How does a small helical protein hold on to a surface made of strand, loop and helix, where greasy side chains lie among charges and exposed backbone? Covering the greasy parts can pay, but any polar group that loses its water needs a new partner. That was the problem posed by this site on an aldehyde-activating protein from Zhongshania.

The target sequence was: MSYKSLGSCPCENVNFSVTLPQALEHYRPRKCDCDFCRHHNASYLSDPNGRLDITSSVTLRASKQGSEQASFLSCPHCQALIAVVYAFPTGLKGAINTALLANPKLLQVAVDVSPKNLSRNDKRIRWNETWFTVSINGLNNFNL

The starting binder, a 68-residue miniprotein, was: VPPASPELREVARLIEALERTAGPARQYRLVRRLLRAHRNSSDPEVRRLLRLYVRYWRREARAERRRQ

Every structure and every change in binding came from a computational model, and none was measured.

At the start, the binder's third helix made most of the contacts, lying against the target's strand from Lys4 to Ser8 and its loop around Ala102. Each step made a few swaps in the running best, initially this starting design.

The first step put phenylalanine in place of the binder's Arg9, leucine in place of Glu45 and glutamate in place of Arg55. Arg9, on the first helix, had only grazed the target's Glu25 and Leu106, while Glu45 and Arg55, on the third, formed salt bridges with its Lys105 and Glu12. Predicted affinity for this variant went down. No reliable pose emerged. Losing both bridges, and offering an acid to an acid, was a plausible cause.

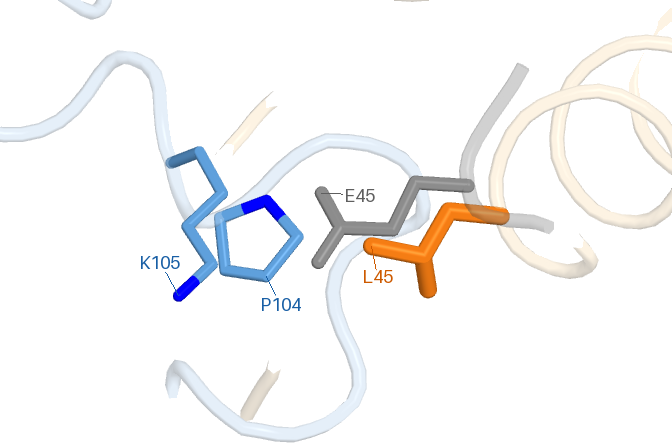
Leucine in place of Glu45 near the target's Pro104 and Lys105, with the old side chain gray, the new one orange and target residues blue. Dashes in these pictures mark polar contacts in a single prediction; the discussion ignores those that don't recur across predictions.

Next came glutamine in place of the binder's Ala12, proline in place of Glu19 and lysine in place of Glu45. Ala12 had brushed the target's Asn103 and Leu106, Glu19 had brushed Lys4, and Glu45 had paired with Lys105. These swaps weakened predicted binding. Again the binder could not be placed with confidence. Proline tends to disrupt helices, and a lysine facing Lys105 invites repulsion, so either might have contributed.

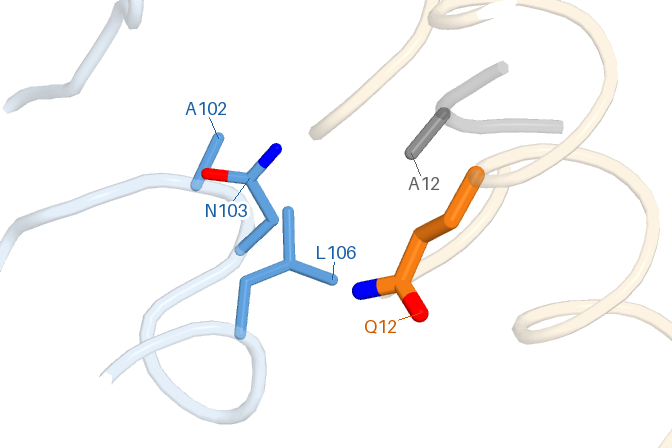
Glutamine in place of Ala12, beside the target's Ala102, Asn103 and Leu106.

The third step tried tyrosine in place of Leu8, on the binder's first helix, and methionine in place of Leu49, on its third. Leu8 had scarcely reached the target's Lys105, and Leu49 had rested on Ala102 and Asn103. The binder bearing both was predicted to engage the target far more tightly, and it became the running best. Tyr8 lay against Asn103 and Lys105 and hydrogen-bonded to the Lys105 backbone, while Met49 kept the Ala102 contact. Elsewhere, the binder's Pro2 backbone bonded to Lys105 and Ala12 settled on Leu106, though Glu16 came near the like-charged Glu25. Tyrosine's broad ring and polar tip offered a likely explanation, but neither swap was tested alone.

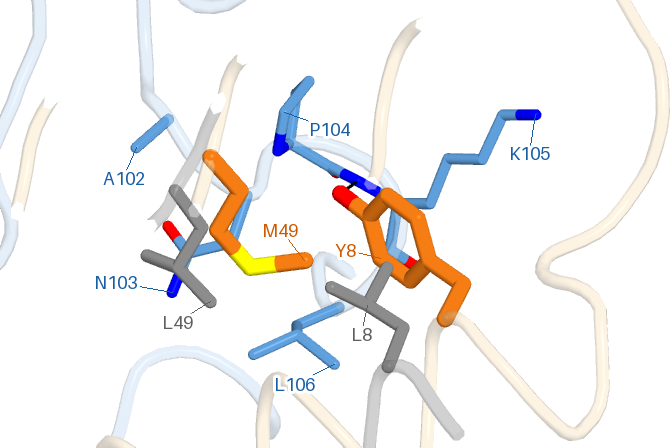
Tyrosine in place of Leu8 and methionine in place of Leu49, with the target's Ala102 through Leu106.

Then came leucine in place of the binder's Pro3, lysine in place of Met49 and methionine in place of Leu52. Pro3 had skimmed the target's Lys105, Met49 had covered Ala102, and Leu52 had covered Gly7 and Ala102. This form was predicted to grip far less tightly. Leu3 made no steady contact, Lys49 hydrogen-bonded to Asn103, and Met52 added Leu6 to the old contacts. But the pose shifted, and despite some new bonds, Tyr8 lost its packing on Asn103 and its bond to the Lys105 backbone. A charge beside the nonpolar Ala102 may have unsettled the fit.

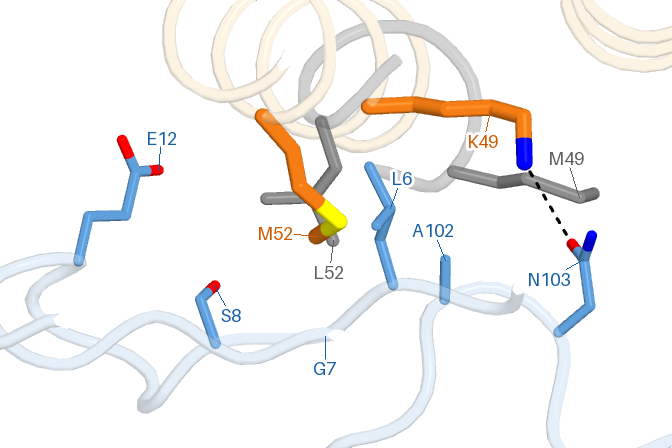
Methionine in place of Leu52 and lysine in place of Met49, near the target's Leu6, Gly7, Ala102 and Asn103.

The fifth step put serine in place of the binder's Pro2, proline in place of Ala4 and leucine in place of Arg9. Pro2 and Ala4, in the opening loop, both met the target's Lys105, while Arg9 now had no steady partner. Predicted affinity went up, and all three were carried forward. Ser2 kept the backbone bond to Lys105 and added a side-chain hydrogen bond, Pro4 packed against that same lysine, and Leu9 grazed Leu106. The extra bond, a stiffer loop or the removal of a charge could each have helped.

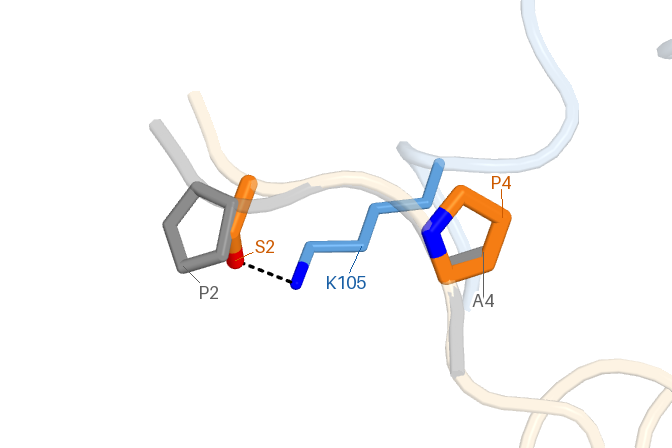
Serine in place of Pro2 and proline in place of Ala4, at the target's Lys105.

The following step used serine in place of the binder's Val1, which had no regular contact, and isoleucine in place of Tyr56, which lay on the target's Lys4 and Leu6 and hydrogen-bonded to Lys4. The pair greatly weakened predicted binding. Ser1 stayed free, and Ile56 touched only Leu6. Some contacts appeared elsewhere, but Glu45 let go of Lys105 and Ser2 lost its backbone bond there. Isoleucine probably lacked the reach and the hydroxyl needed for Lys4.

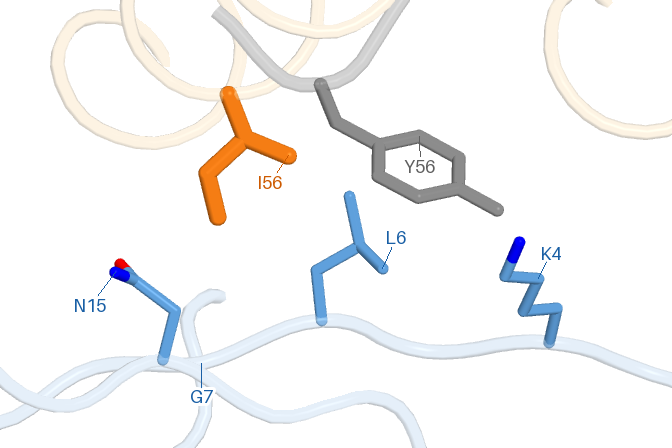
Isoleucine in place of Tyr56, near the target's Lys4 and Leu6.

Step seven put asparagine in place of both Leu52 and Tyr53 of the binder. Leu52 had covered the target's Gly7 and Ala102, while Tyr53 had covered Leu6 and Ala102 and bonded to the Leu6 backbone. The binder bearing these swaps was predicted to engage far less tightly than the running best. It found no dependable pose, presumably because short amides were poor cover for this nonpolar patch.

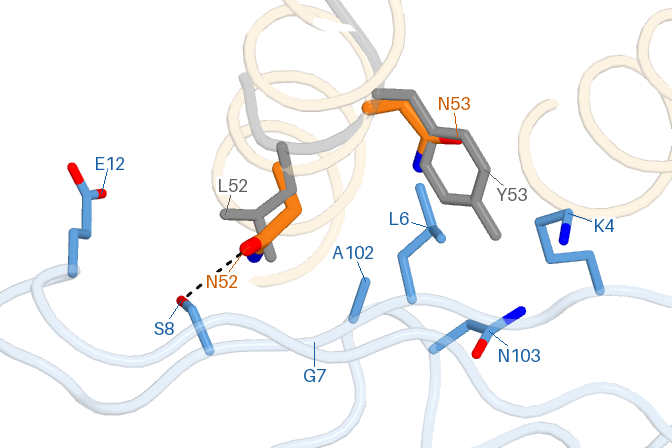
Asparagine in place of Leu52 and Tyr53, near the target's Leu6, Gly7 and Ala102.

Next was glutamine in place of the binder's Pro3, at the fringe of the target's Lys105, with tryptophan in place of Tyr53, the partner of Leu6 and Ala102. This form had a weaker predicted grip. Gln3 remained peripheral, and Trp53 packed on Lys4 and Leu6, without the Ala102 contact or the bond to the strand's backbone. Ser2 also lost its backbone bond to Lys105. A larger ring seemed a poor trade for tyrosine's shape and hydroxyl.

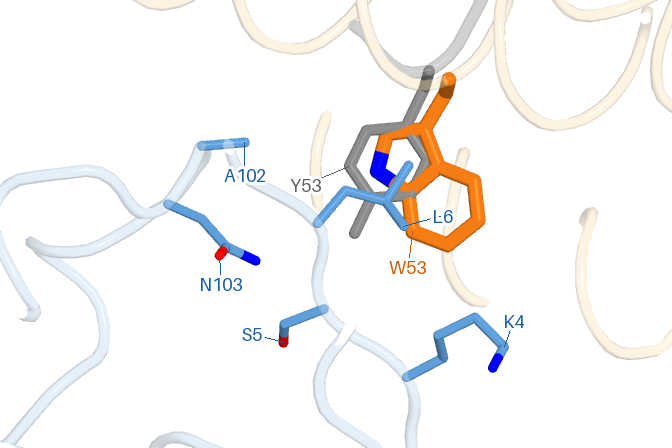
Tryptophan in place of Tyr53, with the target's Lys4, Leu6 and Ala102.

The ninth step tried methionine in place of the binder's Arg20, which just reached the target's Met1, and histidine in place of Arg55, which bridged to Glu12 and hydrogen-bonded to Asn15. Predicted affinity fell. Met20 packed against the target's Met1, but His55 held nothing steadily. Shorter and mostly uncharged, histidine probably could not do arginine's job.

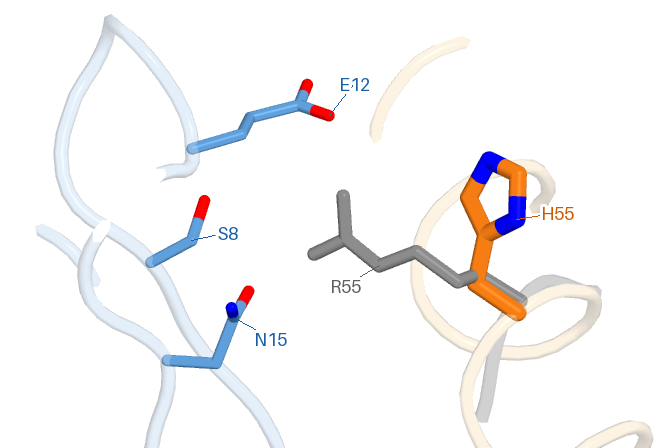
Histidine in place of Arg55, near the target's Ser8, Glu12 and Asn15.

Then came glutamine in place of the binder's Leu52 and phenylalanine in place of Tyr53, the pair lying over the target's Leu6, Gly7 and Ala102. These swaps sharply weakened predicted binding. Both kept their packing, and Gln52 even hydrogen-bonded to Ser8 and the Ala102 backbone. However, Phe53 could not bond to the Leu6 backbone, and the binder's Arg48 lost its bond to the Ser8 backbone. The new bonds may not have repaid those losses and the cost of burying an amide.

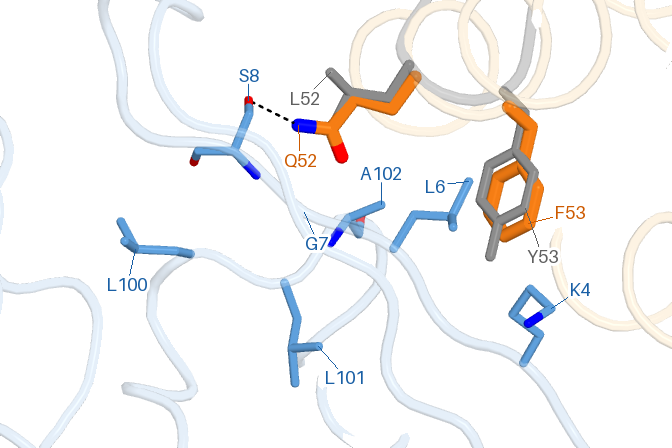
Glutamine in place of Leu52 and phenylalanine in place of Tyr53, with the target's Leu6, Gly7, Ser8 and Ala102.

Step eleven placed leucine in place of the binder's Glu16, which sat near the target's Glu25, and glutamate in place of Arg55, the partner of Glu12 and Asn15. The binder bearing them was predicted to engage less tightly than the running best. Leu16 brushed Glu25 and Leu106, and the binder's Glu19 bonded to the Lys4 backbone, but Glu55 had no stable contact. Losing the salt bridge likely outweighed any relief from repulsion.

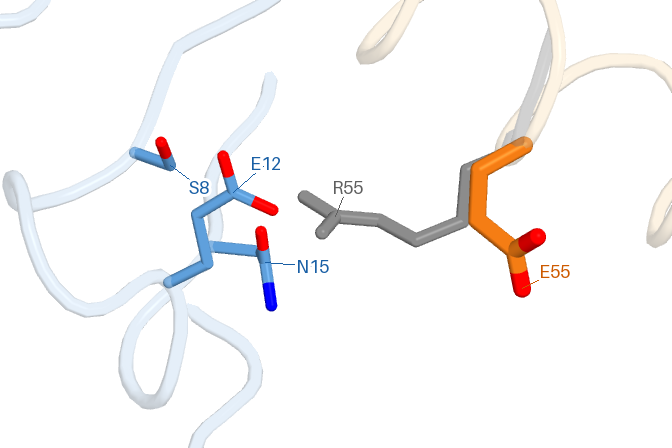
Glutamate in place of Arg55, near the target's Ser8, Glu12 and Asn15.

The twelfth step brought valine in place of the binder's Glu19, which hardly touched the target's Lys4, and isoleucine in place of Leu52, over Gly7 and Ala102. This form was predicted to grip more tightly, and it became the running best. Val19 packed against Lys4, and Ile52 spread across Leu6, Gly7, Ser8 and Ala102. Branching nearer the backbone may have fitted the strand better while keeping the patch nonpolar.

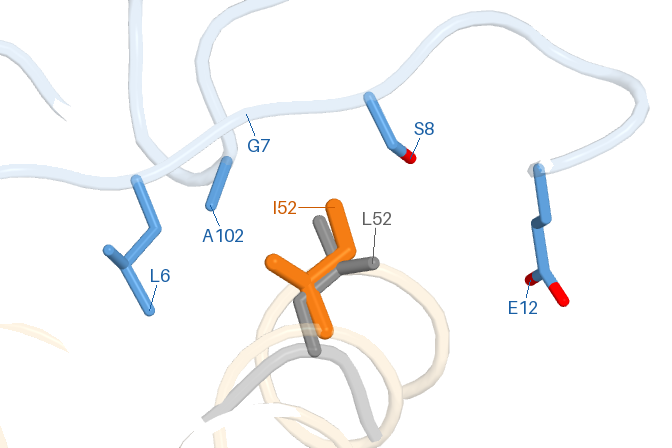
Isoleucine in place of Leu52, against the target's Leu6, Gly7, Ser8 and Ala102.

Next came asparagine in place of the binder's Val1 and alanine in place of Glu10, neither in steady contact with the target. Predicted affinity stayed about the same, so the running best stood. The new side chains were equally uninvolved, which probably explained it.

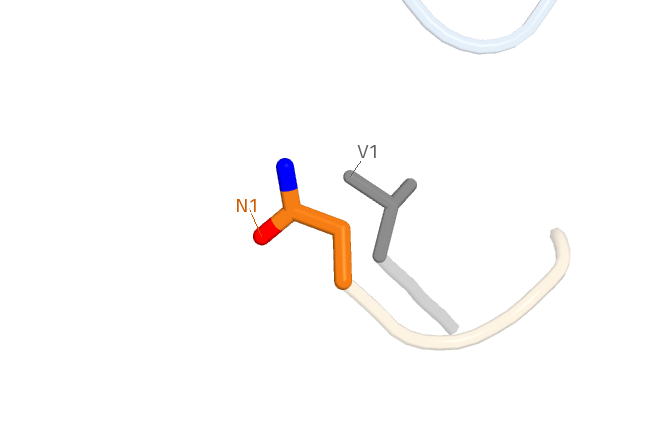
Asparagine in place of Val1, with no target residue close enough to draw.

Step fourteen put alanine in place of the binder's Thr21, alanine in place of Leu34 and arginine in place of Asn40. These sat in the first helix, the second helix and a loop, none with a lasting target contact. Together the swaps weakened predicted binding. The replacements made none either, and the binder's Glu16 gained a bond to the target's Leu24 backbone, so the contacts did not explain the loss.

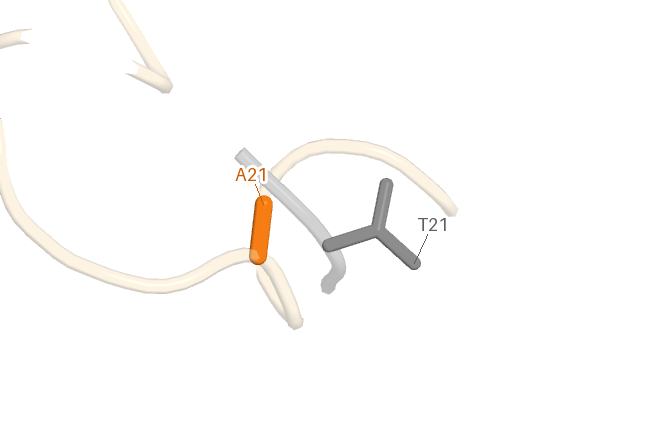
Alanine in place of Thr21, with no target residue within drawing range.

Then came phenylalanine in place of the binder's Pro3, alanine in place of Glu16 and glutamate in place of Val19. The old residues had, respectively, skimmed the target's Lys105, sat near Glu25 and packed on Lys4. This binder was predicted to engage about as tightly as the running best, which was retained. Phe3 and Glu19 touched only lightly, Ala16 had no steady partner, and Ser2 lost its backbone bond to Lys105. Either Val19 mattered little, or easing the repulsion offset its loss.

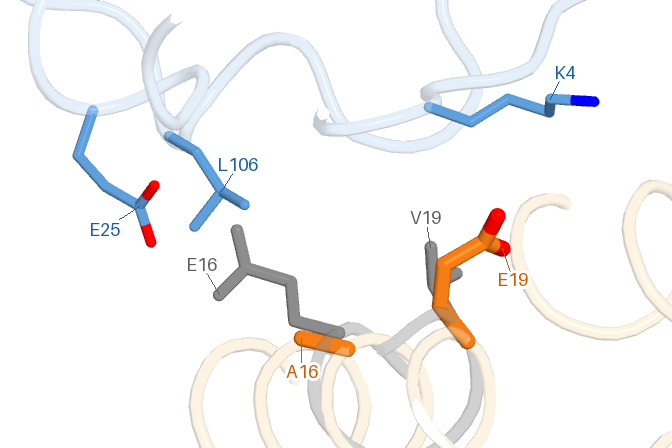
Alanine in place of Glu16 and glutamate in place of Val19, near the target's Lys4, Glu25 and Leu106.

The sixteenth step tried glutamine in place of the binder's Ala17 and tyrosine in place of Trp57, neither a regular partner of the target. This form had much the same predicted grip and was not kept. Both positions stayed out of the interface, apparently leaving room for variation.

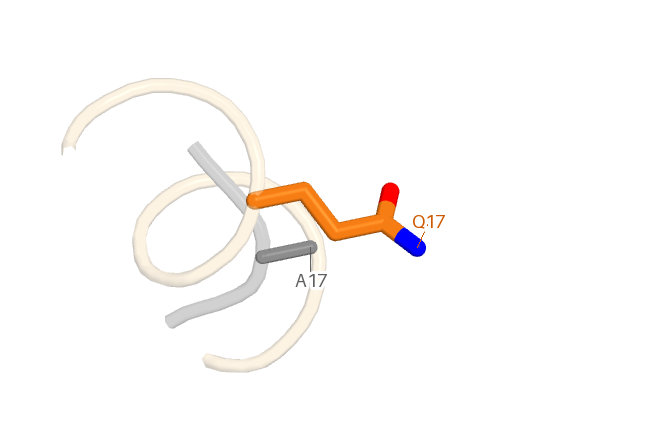
Glutamine in place of Ala17, with no target residue near enough to show.

Next were proline in place of the binder's Ser2, alanine in place of Pro4 and glutamate in place of Ala63. The first two had met the target's Lys105, and the third had no steady contact. Predicted affinity was essentially unchanged, and the running best stayed. Pro2 kept the backbone bond, Ala4 still packed on Lys105, and Glu63 remained free. Serine's extra bond therefore looked dispensable, hinting that Leu9 had contributed to the earlier gain.

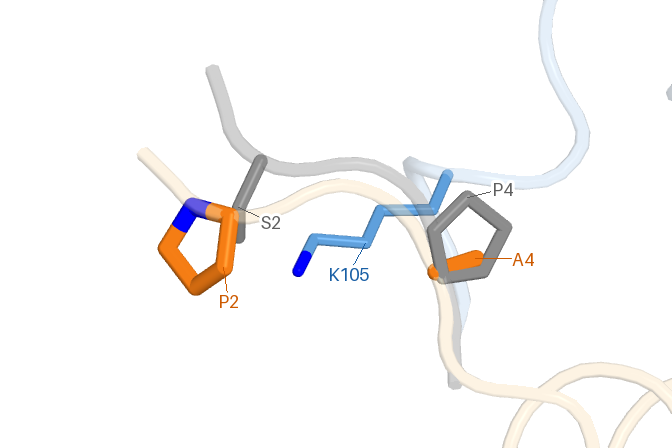
Proline in place of Ser2 and alanine in place of Pro4, at the target's Lys105.

Step eighteen put threonine in place of the binder's Ser5 and leucine in place of Gln27, both without steady target contacts. The swaps left predicted binding about as it was and were not adopted. Neither new residue engaged the target, and a new salt bridge from the binder's Arg13 to the target's Glu25 brought no evident benefit.

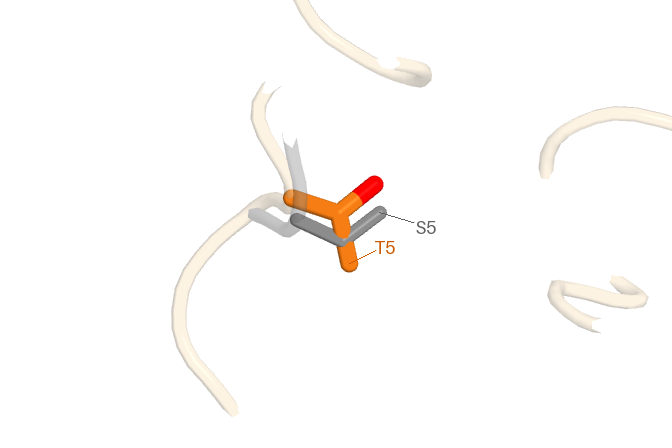
Threonine in place of Ser5, with no target residue close enough to appear.

The best design overall came from step twelve, carrying Ser2, Pro4, Tyr8, Leu9, Val19, Met49 and Ile52. Its interface was modelled with confidence, and it was predicted to bind far better than the start.

Its sequence was: VSPPSPEYLEVARLIEALVRTAGPARQYRLVRRLLRAHRNSSDPEVRRMLRIYVRYWRREARAERRRQ

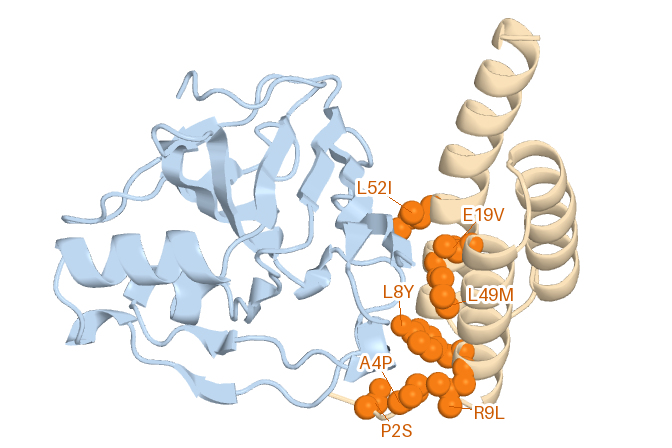
The whole final complex, with the target pale blue, the binder pale orange and the side chains that differ from the start as orange spheres.

So what did this target want? Bearing in mind that swaps always came in groups, the predictions favored nonpolar side chains at binder positions 49 and 52, best as methionine and isoleucine, over the target's Ala102 and the neighboring strand. They favored tyrosines at 8, 53 and 56, each combining packing with a hydrogen bond, to the target's Lys105 backbone, Leu6 backbone and Lys4 respectively. Around these, they favored keeping the binder's Glu45 opposite Lys105 and Arg55 opposite Glu12. Its Arg48, never swapped, bonded to the backbone of the target's Ser8, Leu100 and Leu101.

The opening loop was more forgiving. The things to avoid, by these predictions, were polar side chains at binder positions 49 and 52, replacing Tyr53 or Tyr56, and removing or reversing the charges at 45 and 55.